Client: This site mixes acids, bases and exposed hydrophobic side chains, so a binder must cover greasy patches while accommodating both charges. The target is a helix-turn-helix domain protein from Carnobacterium sp. AT7, and the binder is an antibody Fv.

Target sequence: MTKKVLILEDARFIWDEEEVKTFVEMWNDNKSSTEIARVLNCKILDVALLVMDQAEKKKIQQRNRGIV

Starting design: VH: EVQLQQSGAELVKPGASVKLSCKASGYTSIYSVIHWVKQRPGQGLEWIGLIDTLDDDTYYNEKFKTRATLTVDKSSSTAYMQLSSLTSEDSAVYYCARDDYDLPPDESEVWGTGTTVTVSS VL: QIVLTQSPALMAASPGEKVTITCSVSSSVLSSSLHWYQQKSETSPKPWIYGASNLASGVPIRFSGSGSGTSYSLTISSLEAEDAATYYCQQSGPYGDTFGGGTKLEIK

The two are predicted to dock like this:
């Protein structure tokens, strides 16, 4: 059988609208991914996924700090 | 498992400064935050501030912002809190707590055993 | 600054009783930012409930948390002697944290 690998199986994909709004606000205020993870009570992985999703949707742009 | 070792008890005079340490041992993440918390005898917990160990950004309770300084020495995995202009109101146990954001939230937070500071004339 | 007000400040209950303590927040916070700690005499606080309703590792299932916005609670479904402690709520907001004043729970 062909081996298959599920990736991101420990990641969080469902968020409240209020949580996503908070992410965008903290991103625009140049907060670190660690501090965003603290406020949203999630892992750095989850913040990275939020960045990718919201950047793809053009809801955030590059900031001084970058992703970290 | 991460453990936090806090520095020993301090006896100081009013107006002096103290610098407390909080050393992490065991496996640690670069994505972490260290909090400092004050507790006077028989009283509740009071948040002093936090430091983000990745970029050294700090956030302070306004009550302490002019007297407290949080730093971290990444090479020794040791966080420090310096508190100046001490009064008897600063006599308390001071805790450090570390939260690692590579870990699941149910096991990411560890507390030190505290450092007692006594301010007496 | 966000103020957390816990009620009651002190209570006593018998083994087997249901206990509920509350945390009122001065302005709405994310439930993911609301946490509870247990502290026993002469020891450091222990993470107990995170994100309003999630038990920290090792916490007995008789504990539960609930709430949203400005109103949160911690409930013990059937009190046991080892549950005697002080319980603190805490919020972890973008510009700093605050603790509630604590609820001291004693066994009758």
């Amino acid at each position: 059988m062909t081996k298959k690998v599920l990736i991101l199986e420990d990641a969080r994909f469902i968020w409240d609208e209020e949580e996503v709004k908070t992410f965008v606000e903290m991103w625009n205020d140049n907060k670190s991914s660690t501090e965003i993870a603290r406020v949203l009570n999630c892992k750095i992985l989850d913040v990275a996924l939020l960045v990718m999703d919201q950047a793809e949707k053009k809801k955030i742009q590059q900031r001084n700090r970058g992703i970290v | 498992e991460v453990q936090l070792q806090q520095s020993g008890a301090e006896l100081v005079k009013p107006g002096a400064s103290v610098k407390l340490s909080c050393k992490a041992s065991g496996y640690t993440s670069i994505y972490s935050v260290i909090h400092w918390v004050k507790q006077r005898p028989g009283q509740g917990l009071e948040w002093i501030g936090l430091i983000d160990t990745l970029d050294d950004d700090t956030y302070y309770n306004e009550k302490f912002k002019t007297r407290a300084t949080l730093t971290v020495d990444k090479s020794s995995s040791t966080a420090y809190m310096q508190l100046s202009s001490l009064t008897s109101e600063d006599s308390a146990v001071y805790y450090c707590a570390r939260d690692d954001y590579d870990l699941p939230p149910d096991e990411s937070e560890v507390w030190g055993t505290g450092t007692t500071v006594t301010v007496s004339s | 600054q966000i103020v957390l007000t816990q009620s009651p400040a002190l209570m006593a209950a018998s083994p087997g009783e249901k206990v509920t303590i509350t945390c009122s927040v001065s302005s709405s916070v994310l439930s993911s930012s609301l946490h509870w700690y247990q502290q026993k005499s002469e020891t450091s606080p222990k993470p107990w409930i995170y994100g309003a309703s999630n038990l920290a590792s090792g916490v007995p299932i008789r504990f539960s948390g609930s709430g949203s916005g400005t109103s949160y609670s911690l409930t013990i479904s059937s009190l046991e002697a080892e549950d005697a402690a002080t319980y603190y709520c805490q919020q972890s907001g973008p510009y700093g944290d605050t603790f509630g004043g604590g609820t001291k729970l004693e066994i009758k």

Consultant: Every structure and binding effect here is computed, not measured. Numbering is sequential along each chain: H: and L: mark the binder's heavy and light chains, and target residues have no prefix. Each round is compared with the parent, the best design so far.

Client: How does H:V33L+H:Y59L+L:L30R affect the starting design?

Consultant: It probably underperforms by a wide margin. In the parent, H:V33 grazes T34 and R38, H:Y59 hydrogen-bonds to K31 and E35, and L:L30 rests against E18, E19 and T22. Leucine cannot make the tyrosine's hydrogen bonds, but the variant has no reliable pose, so the cause stays open.

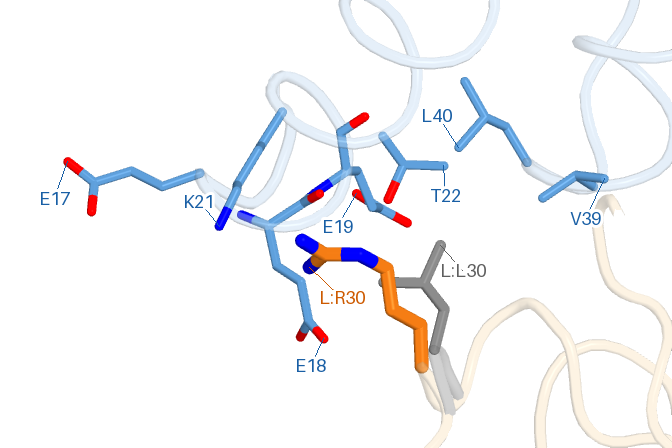
L:L30R, overlaid on the parent's pose near E18, E19 and T22, with the old side chain gray, the new orange and target residues blue. Throughout, dashed lines are the polar contacts of just the one model drawn; the discussion ignores those that don't recur across predictions.

Client: Does H:Y101L+L:L30S+L:Y95E leave binding intact?

Consultant: No, it is predicted to impair binding. The parent's H:Y101 lies across T34, A37, R38 and I44, while L:Y95 brushes D29 and K31. Serine offers less packing surface than L:L30, and glutamate might repel D29, though no dependable model of the complex confirms either idea.

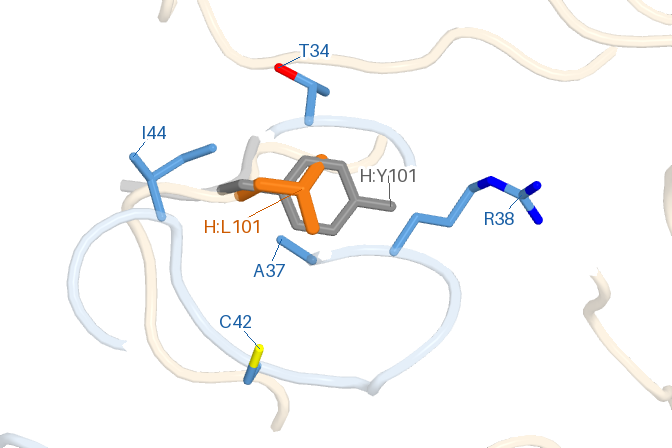
H:Y101L beside T34, A37, R38 and I44.

Client: How does L:L30T+L:Y95F compare with the parent in affinity?

Consultant: Its predicted affinity falls short. Threonine shortens the side chain facing E18, E19 and T22, and phenylalanine removes a hydroxyl from the ring near K31. The pose is uncertain, but every loss so far replaces L:L30, suggesting that its packing matters.

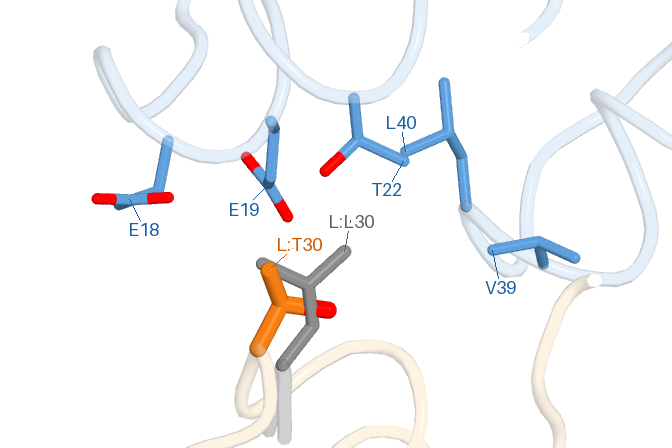
L:L30T near E18, E19 and T22.

Client: Would H:V33H+H:Y101I hurt binding?

Consultant: Yes, it's predicted to hurt badly. Both original residues sit by T34 and R38, and H:Y101 also makes a backbone-to-backbone hydrogen bond with I44. A bulkier histidine or a beta-branched isoleucine may fit poorly there, though the variant cannot be placed with confidence.

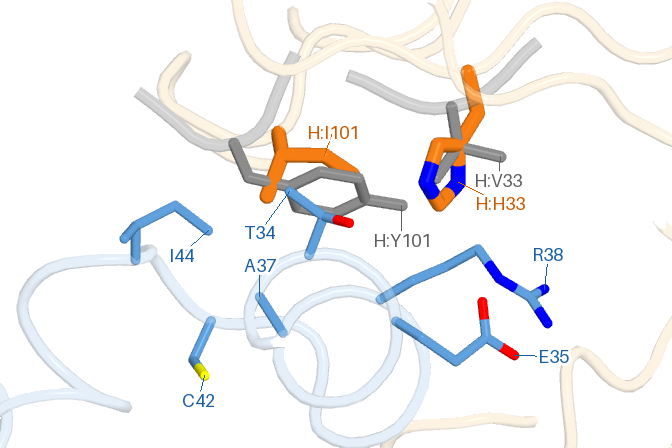
H:V33H+H:Y101I around T34, A37, R38 and I44.

Client: Summarise the consequence of L:S32E+L:D97S.

Consultant: Sharply reduced binding is predicted, so the starting design remains the parent. There, L:S32 touches L40 and L:D97 forms a salt bridge with R38. No convincing pose emerges, but removing that charge pair and putting an acid beside a leucine are both plausible costs.

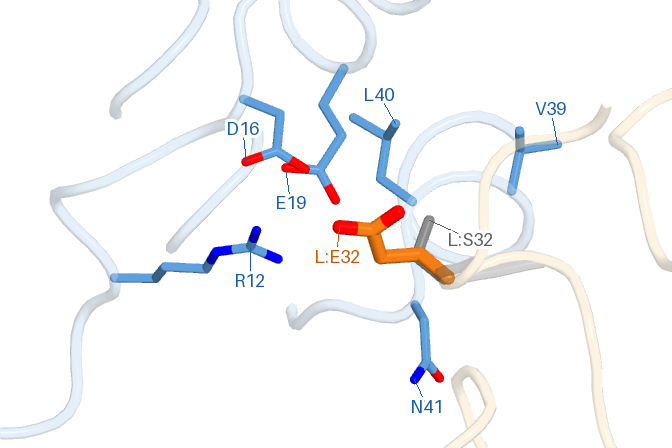
L:S32E, overlaid on the parent's pose near E19, V39 and L40.

Client: Evaluate L:S92V+L:G96L against the parent.

Consultant: It probably outperforms the parent, and both mutations carry forward. In CDR-L3, L:S92 only skims R38 and V39, whereas valine packs against R38, as H:V33 now does too. Position L:96 makes no lasting contact before or after. Arginine has a long nonpolar stem, and enclosing it may outweigh losing H:Y59's packing on E35 and L:S33's hydrogen bond to the V39 backbone.

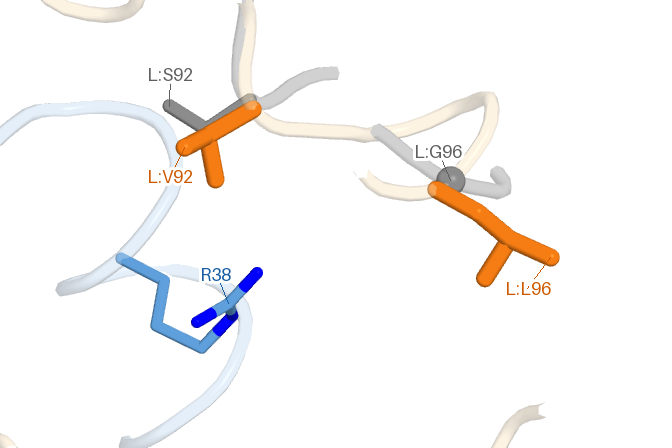
L:S92V+L:G96L shown with R38.

Client: Does binding hold up with H:D52E+H:D102G+L:S32P?

Consultant: No, it is expected to weaken. Proline keeps L:S32's contact with L40 but cannot donate its hydrogen bond to the V39 backbone. H:E52 trades packing on T34 for a hydrogen bond to S32, with its charge close to the acidic E35. Position H:102 still just grazes K43, and H:V33 leaves R38. Lost contacts and repulsion could both contribute.

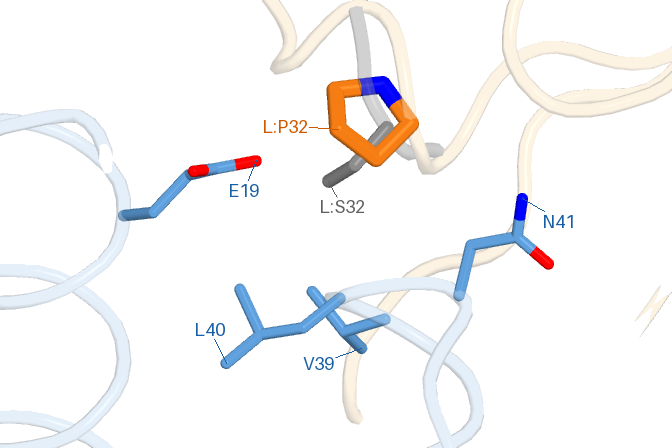
L:S32P beside V39, L40 and N41.

Client: I would like to know how H:D55E+L:L30Y compares in affinity.

Consultant: It is computed to trail the parent. H:E55 keeps the salt bridge to R65 and adds packing there, but L:Y30 contacts only E18, where leucine also covers E19 and T22. Elsewhere, H:Y31 gains V68 and H:H35 gains R38, while H:Y101 stops packing against I44. The rigid ring may follow this helix less well than leucine.

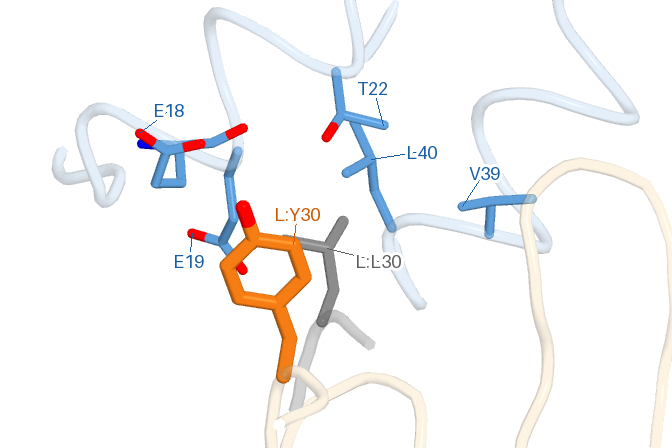
L:L30Y near E18, E19 and T22.

Client: Would H:Y31I+H:D52S+H:P105Q loosen the binder's hold?

Consultant: Yes, that is the prediction. H:I31 still meets I44 and H:Q105 still meets N41, but the shorter H:S52 hardly reaches T34. H:V33 loses R38, while H:Y59 picks up E35 and L:S33 picks up V39. Thinner packing around T34 and R38 may be responsible.

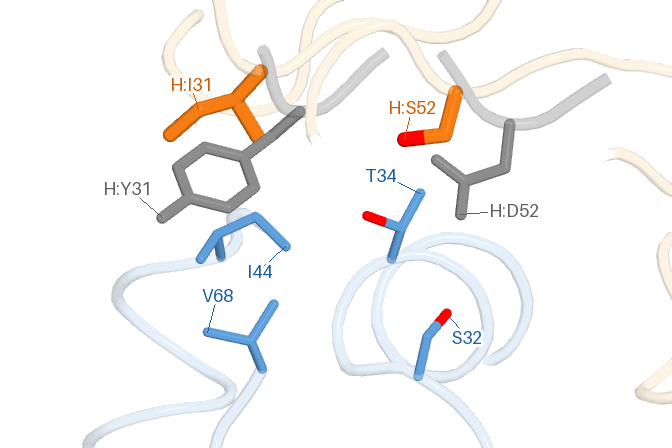
H:Y31I+H:D52S with S32, T34, I44 and V68.

Client: How does H:V33T+H:Y101L affect the binder?

Consultant: It probably beats the parent, and takes its place. Threonine keeps valine's contact with R38. Leucine retains tyrosine's packing on T34, A37, R38 and I44 and the backbone bond to I44, so the ring appears dispensable. H:Y59 gains packing on K31 and E35, but H:D52 leaves T34 and nears E35, and L:S32 loses V39 and L40. These mixed changes don't clearly explain the gain. The earlier loss with H:Y101L may reflect its companion mutations or the different parent.

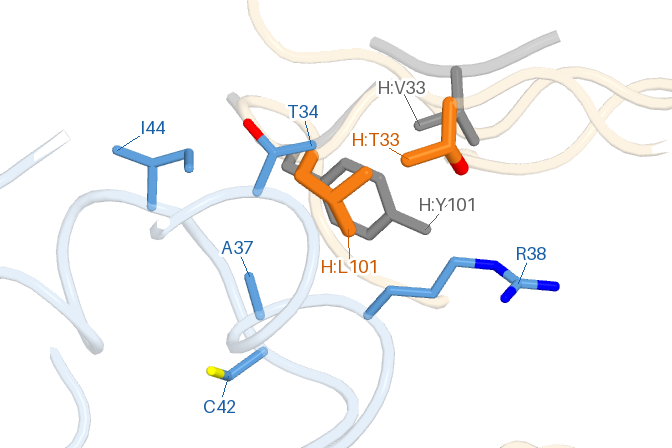
H:V33T+H:Y101L around T34, A37, R38 and I44.

Client: Does L:L30T+L:S32R+L:G51H leave binding intact?

Consultant: No, predicted binding suffers severely. In the parent, L:L30 covers E18, E19 and T22, L:S32 hydrogen-bonds to E19, and L:G51 brushes N41. Two much larger residues may crowd this edge while threonine covers less, but there is no trustworthy pose to check.

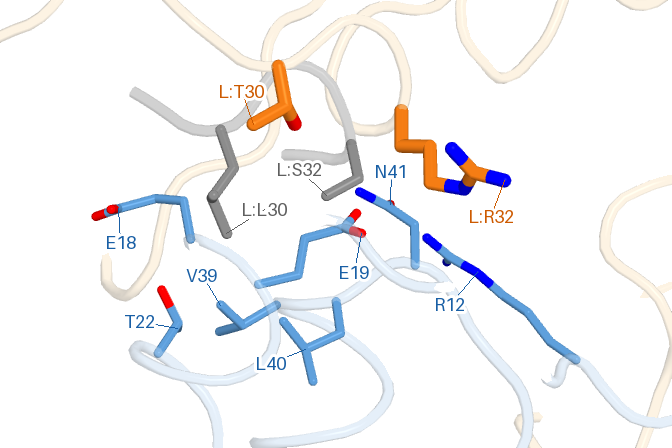
L:L30T+L:S32R near E18, E19, T22 and L40.

Client: Where does H:L54E+H:D99I+H:D106S stand in affinity?

Consultant: It is modelled to surpass the parent, and becomes the new one. Where H:L54 leans on V68, glutamate packs against T34 and hydrogen-bonds to its side chain and backbone. A carboxylate suits the start of a helix, where backbone NH groups lack partners. H:D99I swaps a salt bridge with R38 for packing, leaving L:D97 to pair with the charge. H:H35 replaces H:L50 against R38, and H:D57 loses its bridge to R65. Position H:106 makes no stable contact either way.

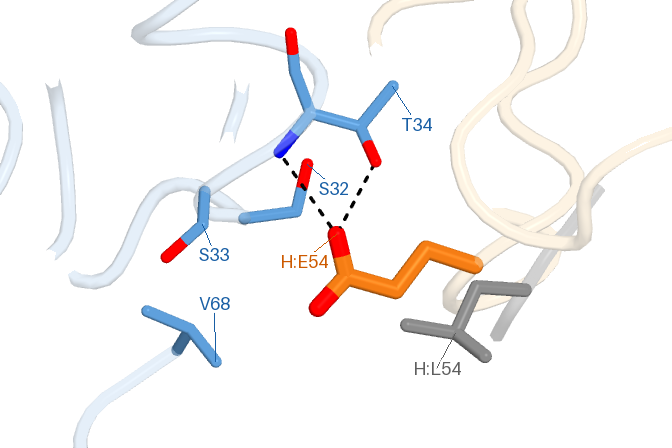
H:L54E with S32, S33, T34 and V68.

Client: Sum up the effect of H:L101F+L:D97G.

Consultant: Reduced binding is expected. Phenylalanine reproduces leucine's contacts, but glycine gives up the salt bridge to R38. H:I99 also slips off that arginine, although H:L50 and the L:G93 backbone engage it. The missing acid is the likelier cause, consistent with the round containing L:D97S.

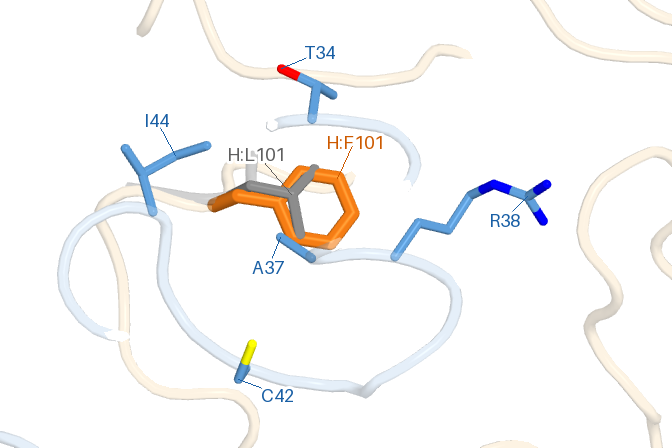
H:L101F beside T34, A37, R38 and I44.

Client: Evaluate H:I99L+H:L103P.

Consultant: It probably falls far below the parent. H:L99 still packs against R38, and proline drops H:L103's faint contact with K43, while H:P104 meets C42 and K43. H:T33 loses R38, H:E54 loses its bond to the T34 backbone, and H:D52 switches its hydrogen bond from S32 to T34. A reshaped CDR-H3 may be disturbing the neighbouring loops.

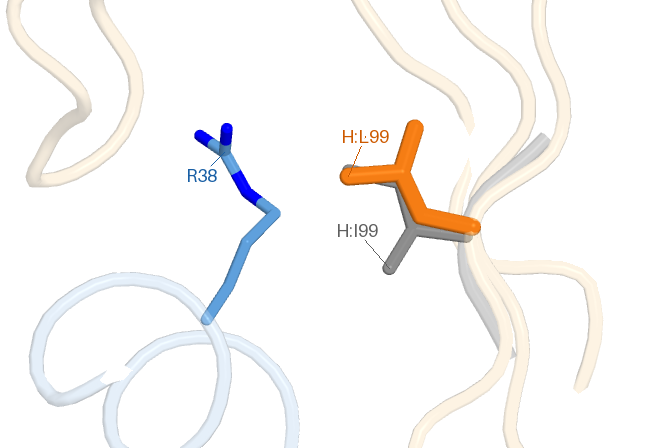
H:I99L next to R38.

Client: Would H:S32A+H:T53L+H:D55I hurt binding?

Consultant: No, it is predicted to help, and all three are kept. H:D55I exchanges the salt bridge and packing with R65 for packing on the target's S32. H:E54 now nestles against S32 and S33 and hydrogen-bonds to the S33 backbone, although H:Y59 loses K31 and H:D52 stops packing on T34. Position H:32 still only skims T34, and H:53 has no steady contact. Better capping of the helix may explain the gain.

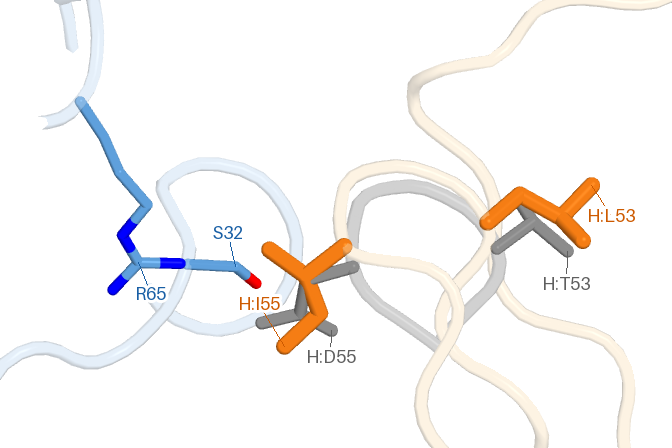
H:T53L+H:D55I with the target's S32 and R65.

Client: Which design is best overall?

Consultant: That last one, which has a confidently modelled interface and is predicted to bind far better than the start. It carries H:S32A+H:V33T+H:T53L+H:L54E+H:D55I+H:D99I+H:Y101L+H:D106S and L:S92V+L:G96L.

Final design: VH: EVQLQQSGAELVKPGASVKLSCKASGYTSIYATIHWVKQRPGQGLEWIGLIDLEIDDTYYNEKFKTRATLTVDKSSSTAYMQLSSLTSEDSAVYYCARIDLDLPPSESEVWGTGTTVTVSS VL: QIVLTQSPALMAASPGEKVTITCSVSSSVLSSSLHWYQQKSETSPKPWIYGASNLASGVPIRFSGSGSGTSYSLTISSLEAEDAATYYCQQVGPYLDTFGGGTKLEIK

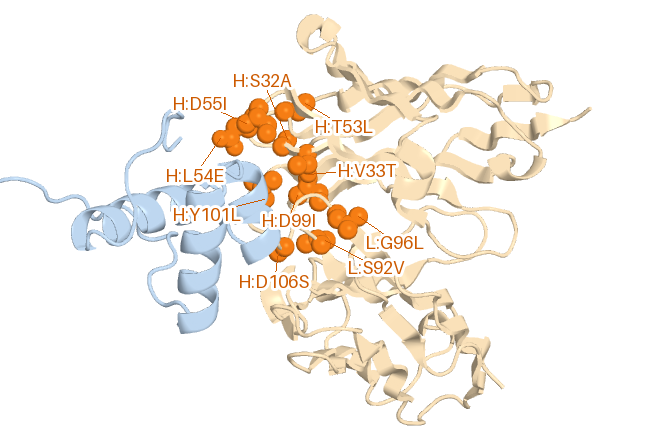
The final complex, with the target pale blue, the binder pale orange and side chains that differ from the start as orange spheres.

Client: What does this target want from a binder?

Consultant: No mutation appears alone, so individual roles are inferred. The predictions favor surrounding R38 with packing while keeping an acid at L:97, and covering T34, A37 and I44 with a hydrophobic H:101, where leucine suffices. Along the target's S32 to T34, they favor hydrogen-bond acceptors, H:D52 and H:E54, beside a nonpolar H:I55. In the final model, L:Y95 also engages K31, S32 and E35, while H:Y31, H:P105, L:P94 and L:L30 add packing.

They favor keeping leucine at L:30 against E18 and T22, and a small hydrogen-bond donor at L:32 beside V39. They lean against removing the L:D97 charge, enlarging H:33 or putting proline at H:103. Not every charge pair is needed: designs that give up the bridges to R65 still improve in predicted binding.